Antibody variants against a TrkA C-terminal domain protein

The target is a TrkA C-terminal domain protein from Peptoniphilus: MYEHNVEENGKLKDKLIKDISFPVNLMIVEIDRGTEKIVPKGDTKLMSGDKLLVIAPKGDFYKVVEYFKD

The starting antibody Fv, numbered sequentially along each chain, is: VH: EVKLQESGPSLVKPSQTLSLTCSVTGDSDDYGLWSWIRQFPGNRLEYMGFVLSSGKAYYNPSLKSRISITRDTSKNQYYLDLNSVTTEDTAVYYCANILDFYWGQGTTVTVSS VL: DIELTQSPATLSVTPGNSVSISCRASQSLEGSNGDRFLFWYQQKSHESPRLLIKYLNELDSGIPSRFSGSGSGTDFTLSINSVETEDLAVYFCQQFVDNILTFGGGTKLEIK

The two are predicted to dock like this:
Amino acid sequence: MYEHNVEENGKLKDKLIKDISFPVNLMIVEIDRGTEKIVPKGDTKLMSGDKLLVIAPKGDFYKVVEYFKD
Amino acid sequence: EVKLQESGPSLVKPSQTLSLTCSVTGDSDDYGLWSWIRQFPGNRLEYMGFVLSSGKAYYNPSLKSRISITRDTSKNQYYLDLNSVTTEDTAVYYCANILDFYWGQGTTVTVSS
Amino acid sequence: DIELTQSPATLSVTPGNSVSISCRASQSLEGSNGDRFLFWYQQKSHESPRLLIKYLNELDSGIPSRFSGSGSGTDFTLSINSVETEDLAVYFCQQFVDNILTFGGGTKLEIK
């Protein structure tokens, strides 16, 4: 599993999950938005400060890390 | 190669807690979605929940607050506790890693007085 | 929750013929990768489920190429070209779009 913090100046800020073209078969399992945890859907908008919990096939883990680098 | 094996009682009385263990052997690196899935008479499959290596767990809402899935990484095991069982909880219980698609052999649990 | 409805419930086929098994979702499988979180399993009598197709259309390692998966949105299909007697099993679709796995009710494939 990989945790990613959505940054104010990051590439994911204000994007709907369905509009992001991920390079691998990955899935956002949960968004921790401070006092609440959200089960995301395609129309969920990512916001600055969101903590994303991401899963992917074992062989693709390095691609997940590379994709989420700033 | 990773292998999963369920263990626990085959008969549980109504209102008791069903407790099962999944033992993980082989070249496991703690990566995955360590889950419990049950199959009712008549073949219907129901996902129950999973636990991460961090100990964080996620549950099927249909099981209300009766379910707990926990992990002991020192023993390479994870557990199912299902409280207040009824005869409708009679099923074959599988442990599985749903990210890498490893399934145990399943264990039959009958809930009967 | 997303419900998966499989049809037919039972299918009887002569070896060598081809079949298709339908899986219909109660709502479109939306998500970051959309329809790719659709999977197919084979379960033989007294065995645990075996993965056939992962991520909509990717054959799992060791699965014969006569199996294939397709579809999008709400309608998905498992195809078996030139069915063999060893294919006697119950087949399930499964989705994992909203982090809750749901399974179809199963399709029993019988061999004549």

Every structure and every verdict on binding here comes from prediction, not measurement.

1. Heavy-chain K56L with light-chain N99L leaves predicted binding about the same. Lys56 forms a salt bridge with target Glu30 but sits near the like-charged Lys37; leucine gives up both, resting against target Glu30, Ile38 and Val39. Leu99 trades a hydrogen bond to the target's Val29 backbone for contact with Met27 and Pro40. Gains and losses may cancel, and the starting design remains the parent.

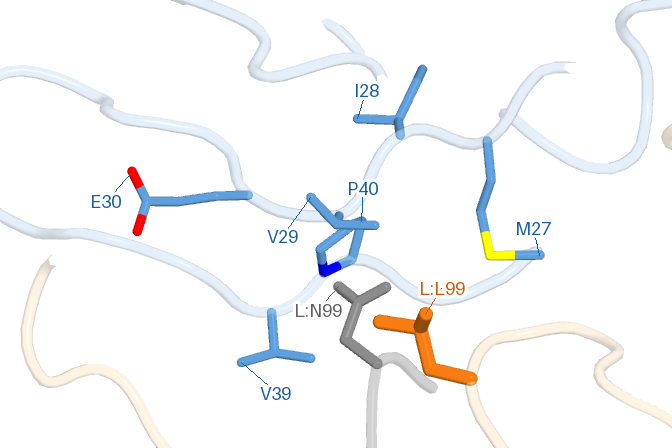
Light-chain N99L near target Met27, Val29 and Pro40, with the old side chain gray, the new one orange and target residues blue. Throughout, dashed lines are the polar contacts of just the one model drawn; the text counts only contacts that most of the models share.

2. Heavy-chain Y58P with light-chain S32P is predicted to be harmless, though no better. Proline loses Tyr58's contact with target Val29 and its hydrogen bond to Glu30. In light-chain CDR1, Pro32 keeps target Ile17 and exchanges Phe22 for Lys18. New contacts elsewhere may compensate. Neither mutation is kept.

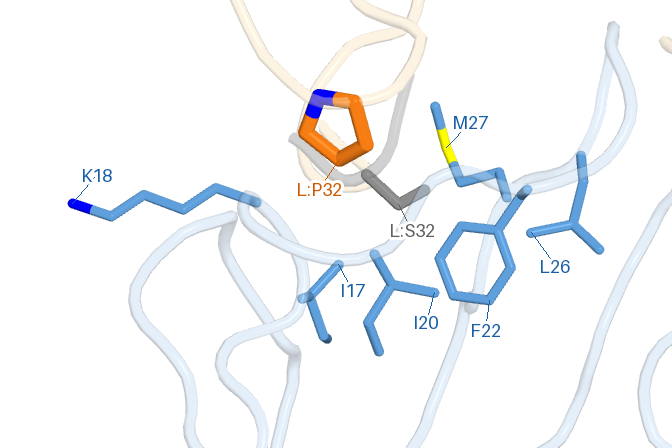
Light-chain S32P near target Ile17, Lys18 and Phe22.

3. Heavy-chain D29Y/F50R ranks lower, and the variant cannot be placed reliably on the target. Tyrosine cannot reproduce Asp29's salt bridge with target Lys58, and arginine brings charge where Phe50 meets target Val29. Either could be responsible.

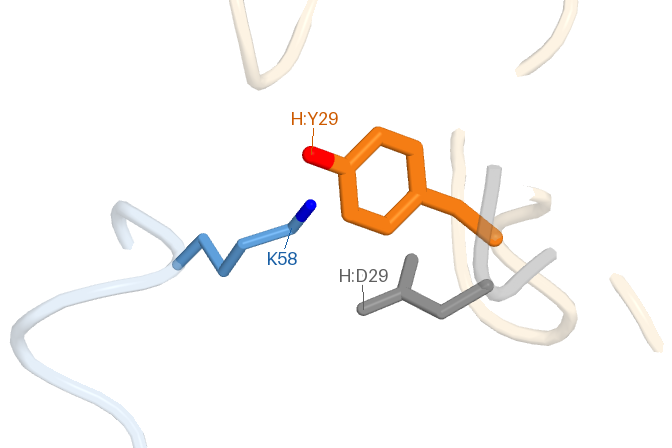
Heavy-chain D29Y beside target Lys58.

4. With light-chain S32A, the modelled interface improves. Ser32 lies against target Ile17 and Phe22, whereas alanine only grazes Gly42. The neighboring light-chain Asn33 switches its hydrogen bonding from the target's Val24 backbone to those of Ile28 and Pro40. Removing the hydroxyl seems to let the loop settle differently. This variant becomes the parent.

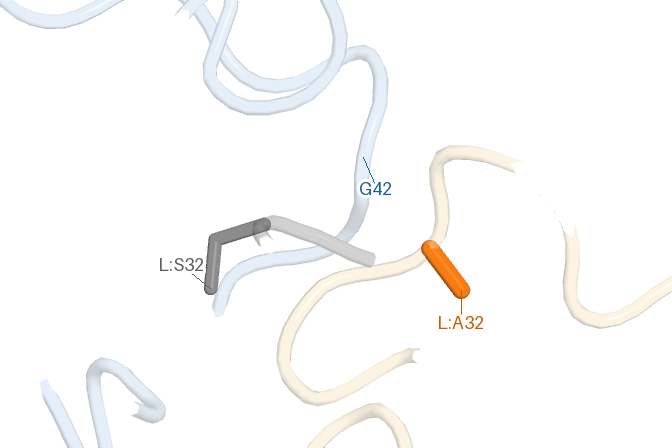
Light-chain S32A beside target Gly42.

5. Light-chain D98F/N99M ranks far lower. In the parent, these CDR3 residues touch target Lys41 and Val39, respectively; the variant has no dependable binding geometry. Two larger, nonpolar side chains may be a poor match beside the lysine, but we cannot separate their effects.

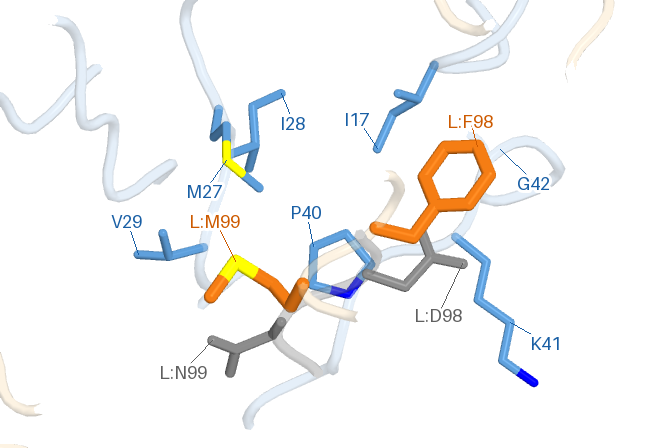
Light-chain D98F/N99M near target Val29, Pro40 and Lys41.

6. Heavy-chain K56S with light-chain L38F is computed to be favorable. Serine gives up the salt bridge to target Glu30, but hydrogen-bonds to target Lys37, where lysine faced a like charge. Elsewhere, heavy-chain Asp100 gains a salt bridge with target Lys58. Light-chain position 38 makes no lasting target contact with either residue. Relieving repulsion while staying polar may help, although an indirect effect of Phe38 is possible. Both mutations join the parent.

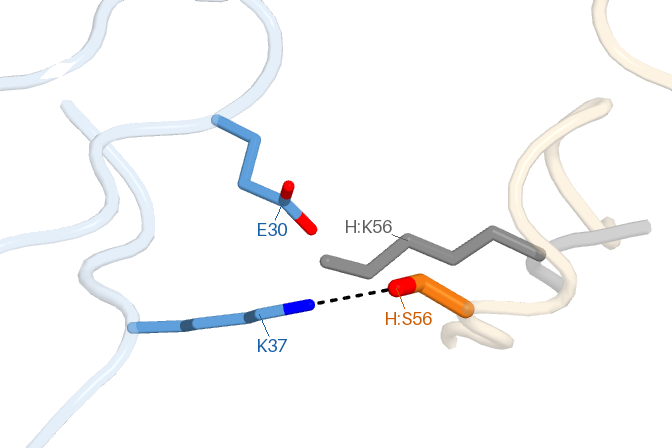
Heavy-chain K56S with target Glu30 and Lys37.

7. Predicted binding is reduced by heavy-chain Y31W/L33M. Tyr31, in CDR1, touches target Met1 and Lys58 and hydrogen-bonds to the Ala56 backbone; tryptophan retains only Met1. Position 33 moves from target Met1 to Ile55. Losing the tyrosine's hydrogen bond is one plausible cost, and the parent stays.

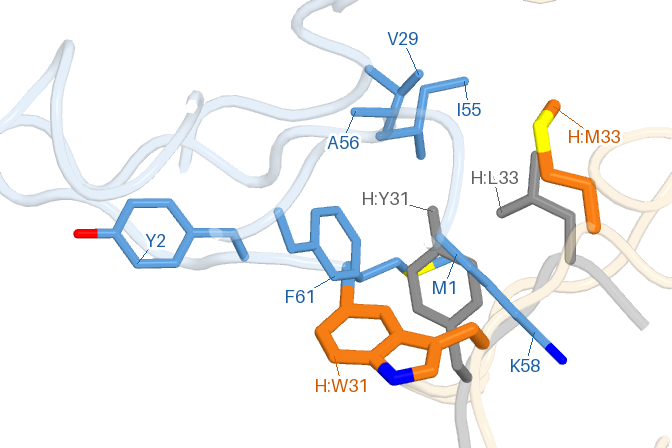
Heavy-chain Y31W/L33M near target Met1, Ile55, Ala56 and Lys58.

8. Heavy-chain F50W is predicted to be harmful. Phenylalanine sits against target Val29, which the bigger ring hardly reaches. Light-chain Asn33 also loses its hydrogen bonds to the target's Ile28 and Pro40 backbone. The extra bulk may shift how the whole antibody sits.

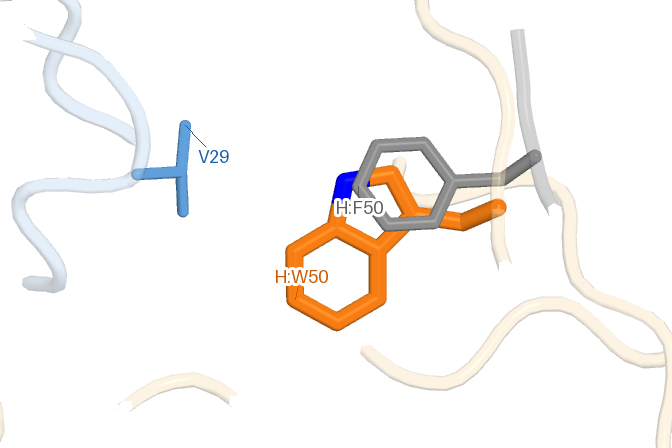
Heavy-chain F50W beside target Val29.

9. Light-chain F37T/D98S sharply reduces predicted binding, leaving the complex without a trustworthy arrangement. Phe37 spans target Asn25, Leu26, Met27 and Ile55, a largely nonpolar surface that threonine is probably too small to cover. Serine also removes the negative charge beside target Lys41, so both mutations may contribute.

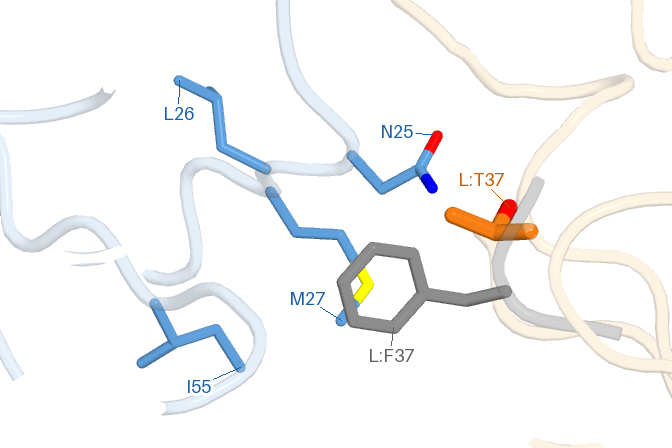
Light-chain F37T with target Asn25, Leu26, Met27 and Ile55.

10. Light-chain L29F/D98E ranks higher. Asp98 merely touches target Lys41; glutamate, one carbon longer, adds a salt bridge. Position 29 has no persistent target contact before or after, yet nearby light-chain Ala32 now meets target Ile17 and Phe22 and makes a backbone-to-backbone hydrogen bond with Ile20. Better charge pairing and a reseated loop could each explain the gain. We carry both mutations forward.

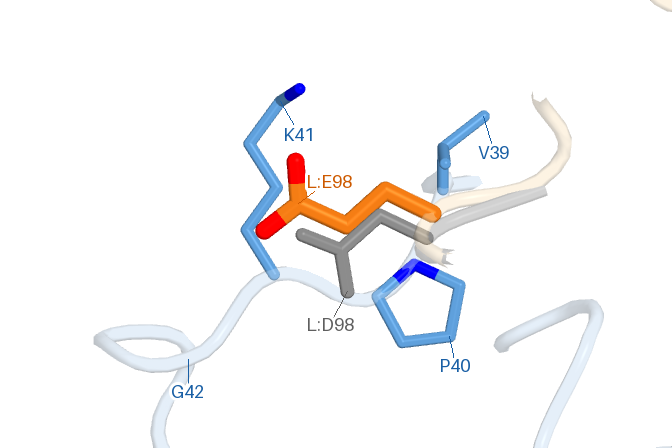
Light-chain D98E near target Pro40 and Lys41.

11. Predicted binding is essentially unchanged by light-chain G34A/L101I. Alanine, like glycine, only brushes target Met27, and position 101 has no steady hold on the target either way. These small changes at the margins appear tolerated, but are not adopted.

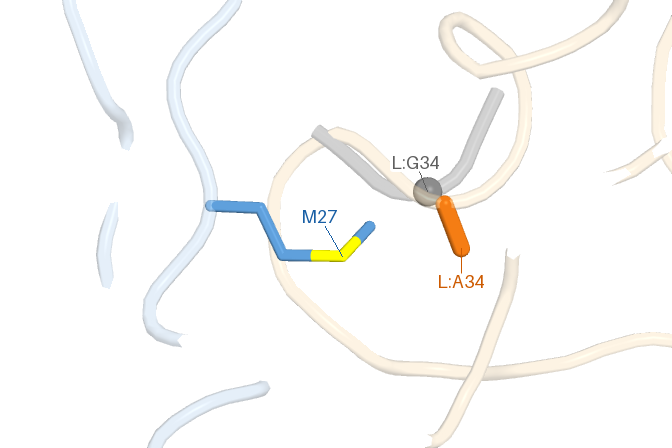
Light-chain G34A beside target Met27.

12. The modelled interface deteriorates with light-chain G31F/N33Y. Phe31 gains contact with target Lys18 and Gly42. Tyr33 still meets target Phe22 but lacks the hydrogen bonds that Asn33 now makes to the Val24 and Leu26 backbone, and light-chain Ala32 loses its bond to target Ile20. Added aromatic surface seems a poor exchange for these polar attachments.

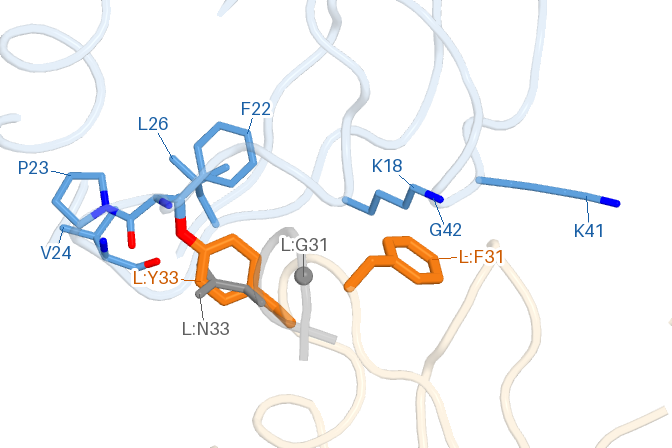
Light-chain G31F/N33Y near target Lys18, Phe22, Val24 and Leu26.

13. Heavy-chain L99F with light-chain F96Y ranks level with the parent. Phenylalanine keeps leucine's contact with target Ile55. Tyr96 holds target Met27 but loses Val29 and Ile55, which heavy-chain Phe50 and Tyr31, respectively, now touch. The nonpolar patch thus stays covered, perhaps explaining the tie. The parent is retained.

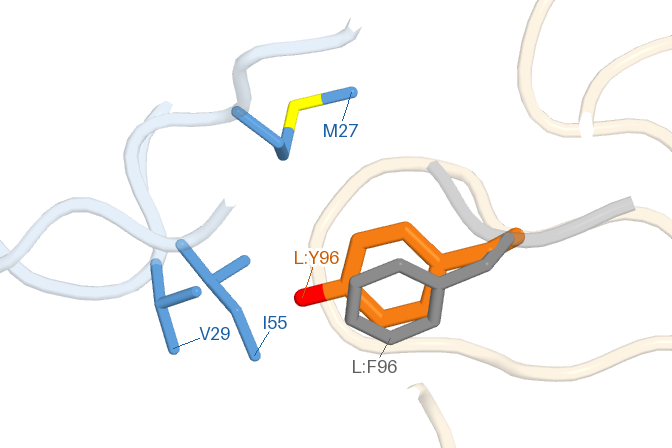
Light-chain F96Y with target Met27, Val29 and Ile55.

14. Light-chain G34M/N99Y is computed to be strongly unfavorable. Met34 makes only glancing contact, with target Pro40 instead of Met27. In the parent, Asn99 fits against target Val29 and Val39 and hydrogen-bonds to the Val29 backbone; tyrosine keeps only Val39. Heavy-chain Ser56 also loses its bond to target Lys37. Either larger side chain may disturb the fit.

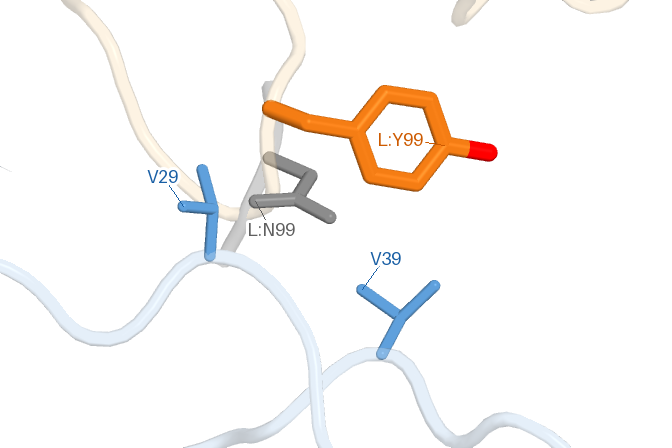
Light-chain N99Y with target Val29 and Val39.

15. Heavy-chain L52T/Y58W lowers the ranking. Thr52 picks up target Met1, where leucine only skimmed Glu30 and Leu53. Tryptophan loses Tyr58's hydrogen bond to target Glu30 and its close fit against Glu30 and Val39. Since proline was tolerated at 58 in an earlier pairing, bulk or the change at 52 may matter more than that bond.

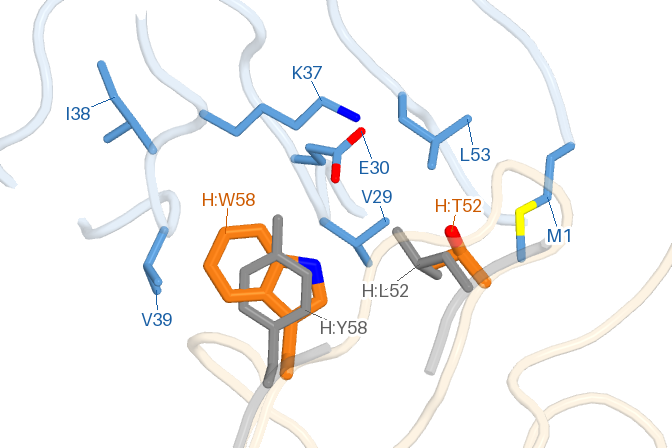
Heavy-chain L52T/Y58W near target Met1, Glu30, Val39 and Leu53.

16. Light-chain N33L/G34F reduces predicted binding. Leucine resembles asparagine in size and keeps target Phe22, but its side chain cannot hydrogen-bond to the Val24 and Leu26 backbone. Phe34 reaches target Gly42, while light-chain Ala32 loses Ile17, Ile20 and Phe22 on the target. As in variant 12, a bulkier loop without Asn33 appears to sit less well.

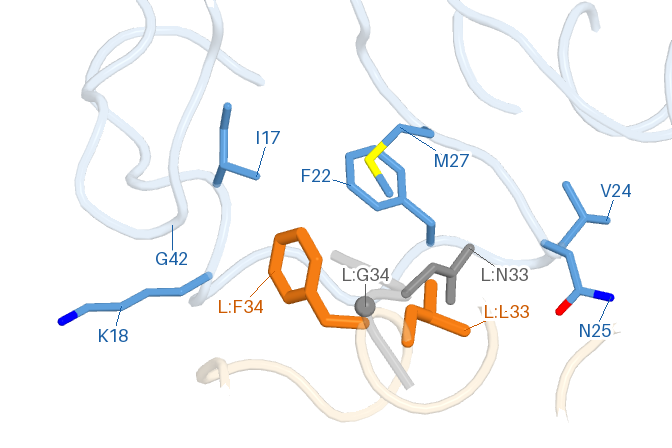
Light-chain N33L/G34F near target Ile17, Phe22, Val24 and Gly42.

17. Light-chain Y55H/N99Q ranks much lower. Yet His55 still touches target Asn25 and Pro57, and Gln99 preserves the contacts with target Val29 and Val39, including the backbone hydrogen bond. Light-chain Phe96 does lose target Val29, but the contacts do not explain so large a drop.

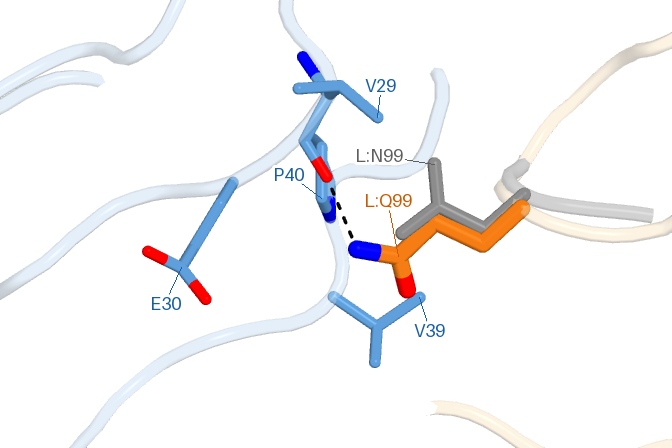
Light-chain N99Q with target Val29 and Val39.

18. Heavy-chain Y31R with light-chain F96L is predicted to be harmful. Arginine loosens the contact with target Met1 and brings positive charge near target Lys58, whose salt bridge with heavy-chain Asp29 disappears. Leu96 keeps target Met27 but loses Val29 and Ile55. Tyrosine lost those too without penalty in variant 13, so repulsion or the missing ring seems a likelier cause.

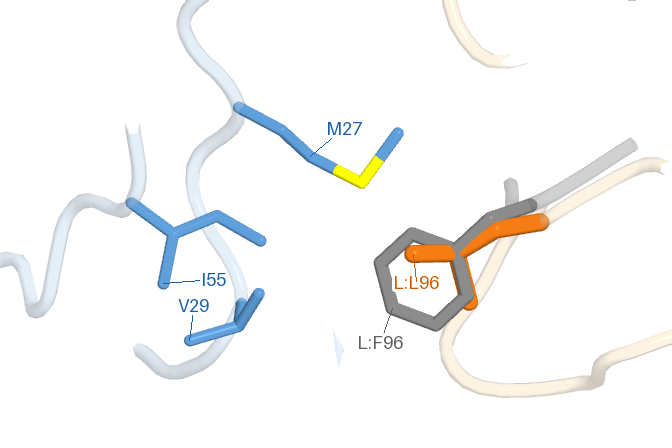
Light-chain F96L with target Met27, Val29 and Ile55.

The best design is variant 10, carrying heavy-chain K56S and light-chain L29F/S32A/L38F/D98E. It ranks far above the start, and its predicted interface is moderately confident: VH: EVKLQESGPSLVKPSQTLSLTCSVTGDSDDYGLWSWIRQFPGNRLEYMGFVLSSGSAYYNPSLKSRISITRDTSKNQYYLDLNSVTTEDTAVYYCANILDFYWGQGTTVTVSS VL: DIELTQSPATLSVTPGNSVSISCRASQSFEGANGDRFFFWYQQKSHESPRLLIKYLNELDSGIPSRFSGSGSGTDFTLSINSVETEDLAVYFCQQFVENILTFGGGTKLEIK

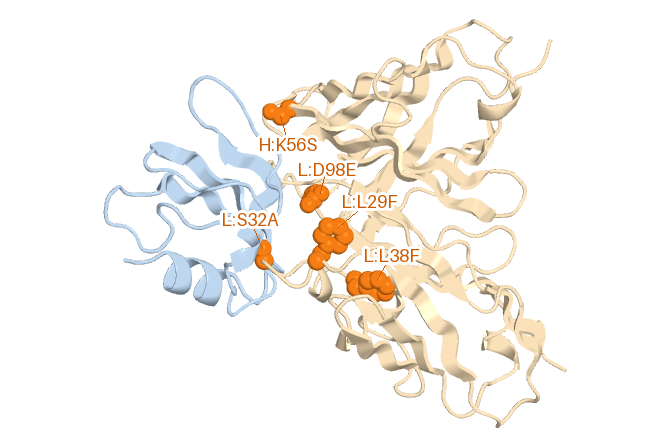
The final complex, with the target pale blue, the antibody pale orange and mutated side chains as orange spheres.

So what do the predictions favor against this target? They favor covering the nonpolar patch of target Met27, Val29 and Ile55 with aromatic rings at light-chain 37 and 96, supported by leucine or phenylalanine at heavy-chain 99. Around it, they favor acids facing the target's lysines: light-chain Glu98 for Lys41, and heavy-chain Asp29 and Asp100 for Lys58. Heavy-chain Ser56 bonds to target Glu30 and Lys37 without adding charge.

Compact residues suit the target's exposed backbone: light-chain Ala32 at Ile20, Asn33 at Val24 and Leu26, and Asn99 at Val29, although leucine at 99 was tolerated in one pairing. The predictions argue against positive charge near the target's lysines, bulk in light-chain positions 31 to 34, longer or aromatic side chains at light-chain 99, and tryptophan at heavy-chain 31, 50 or 58. Only S32A and F50W were tested alone, so the other preferences are inferred from paired mutations and modelled contacts.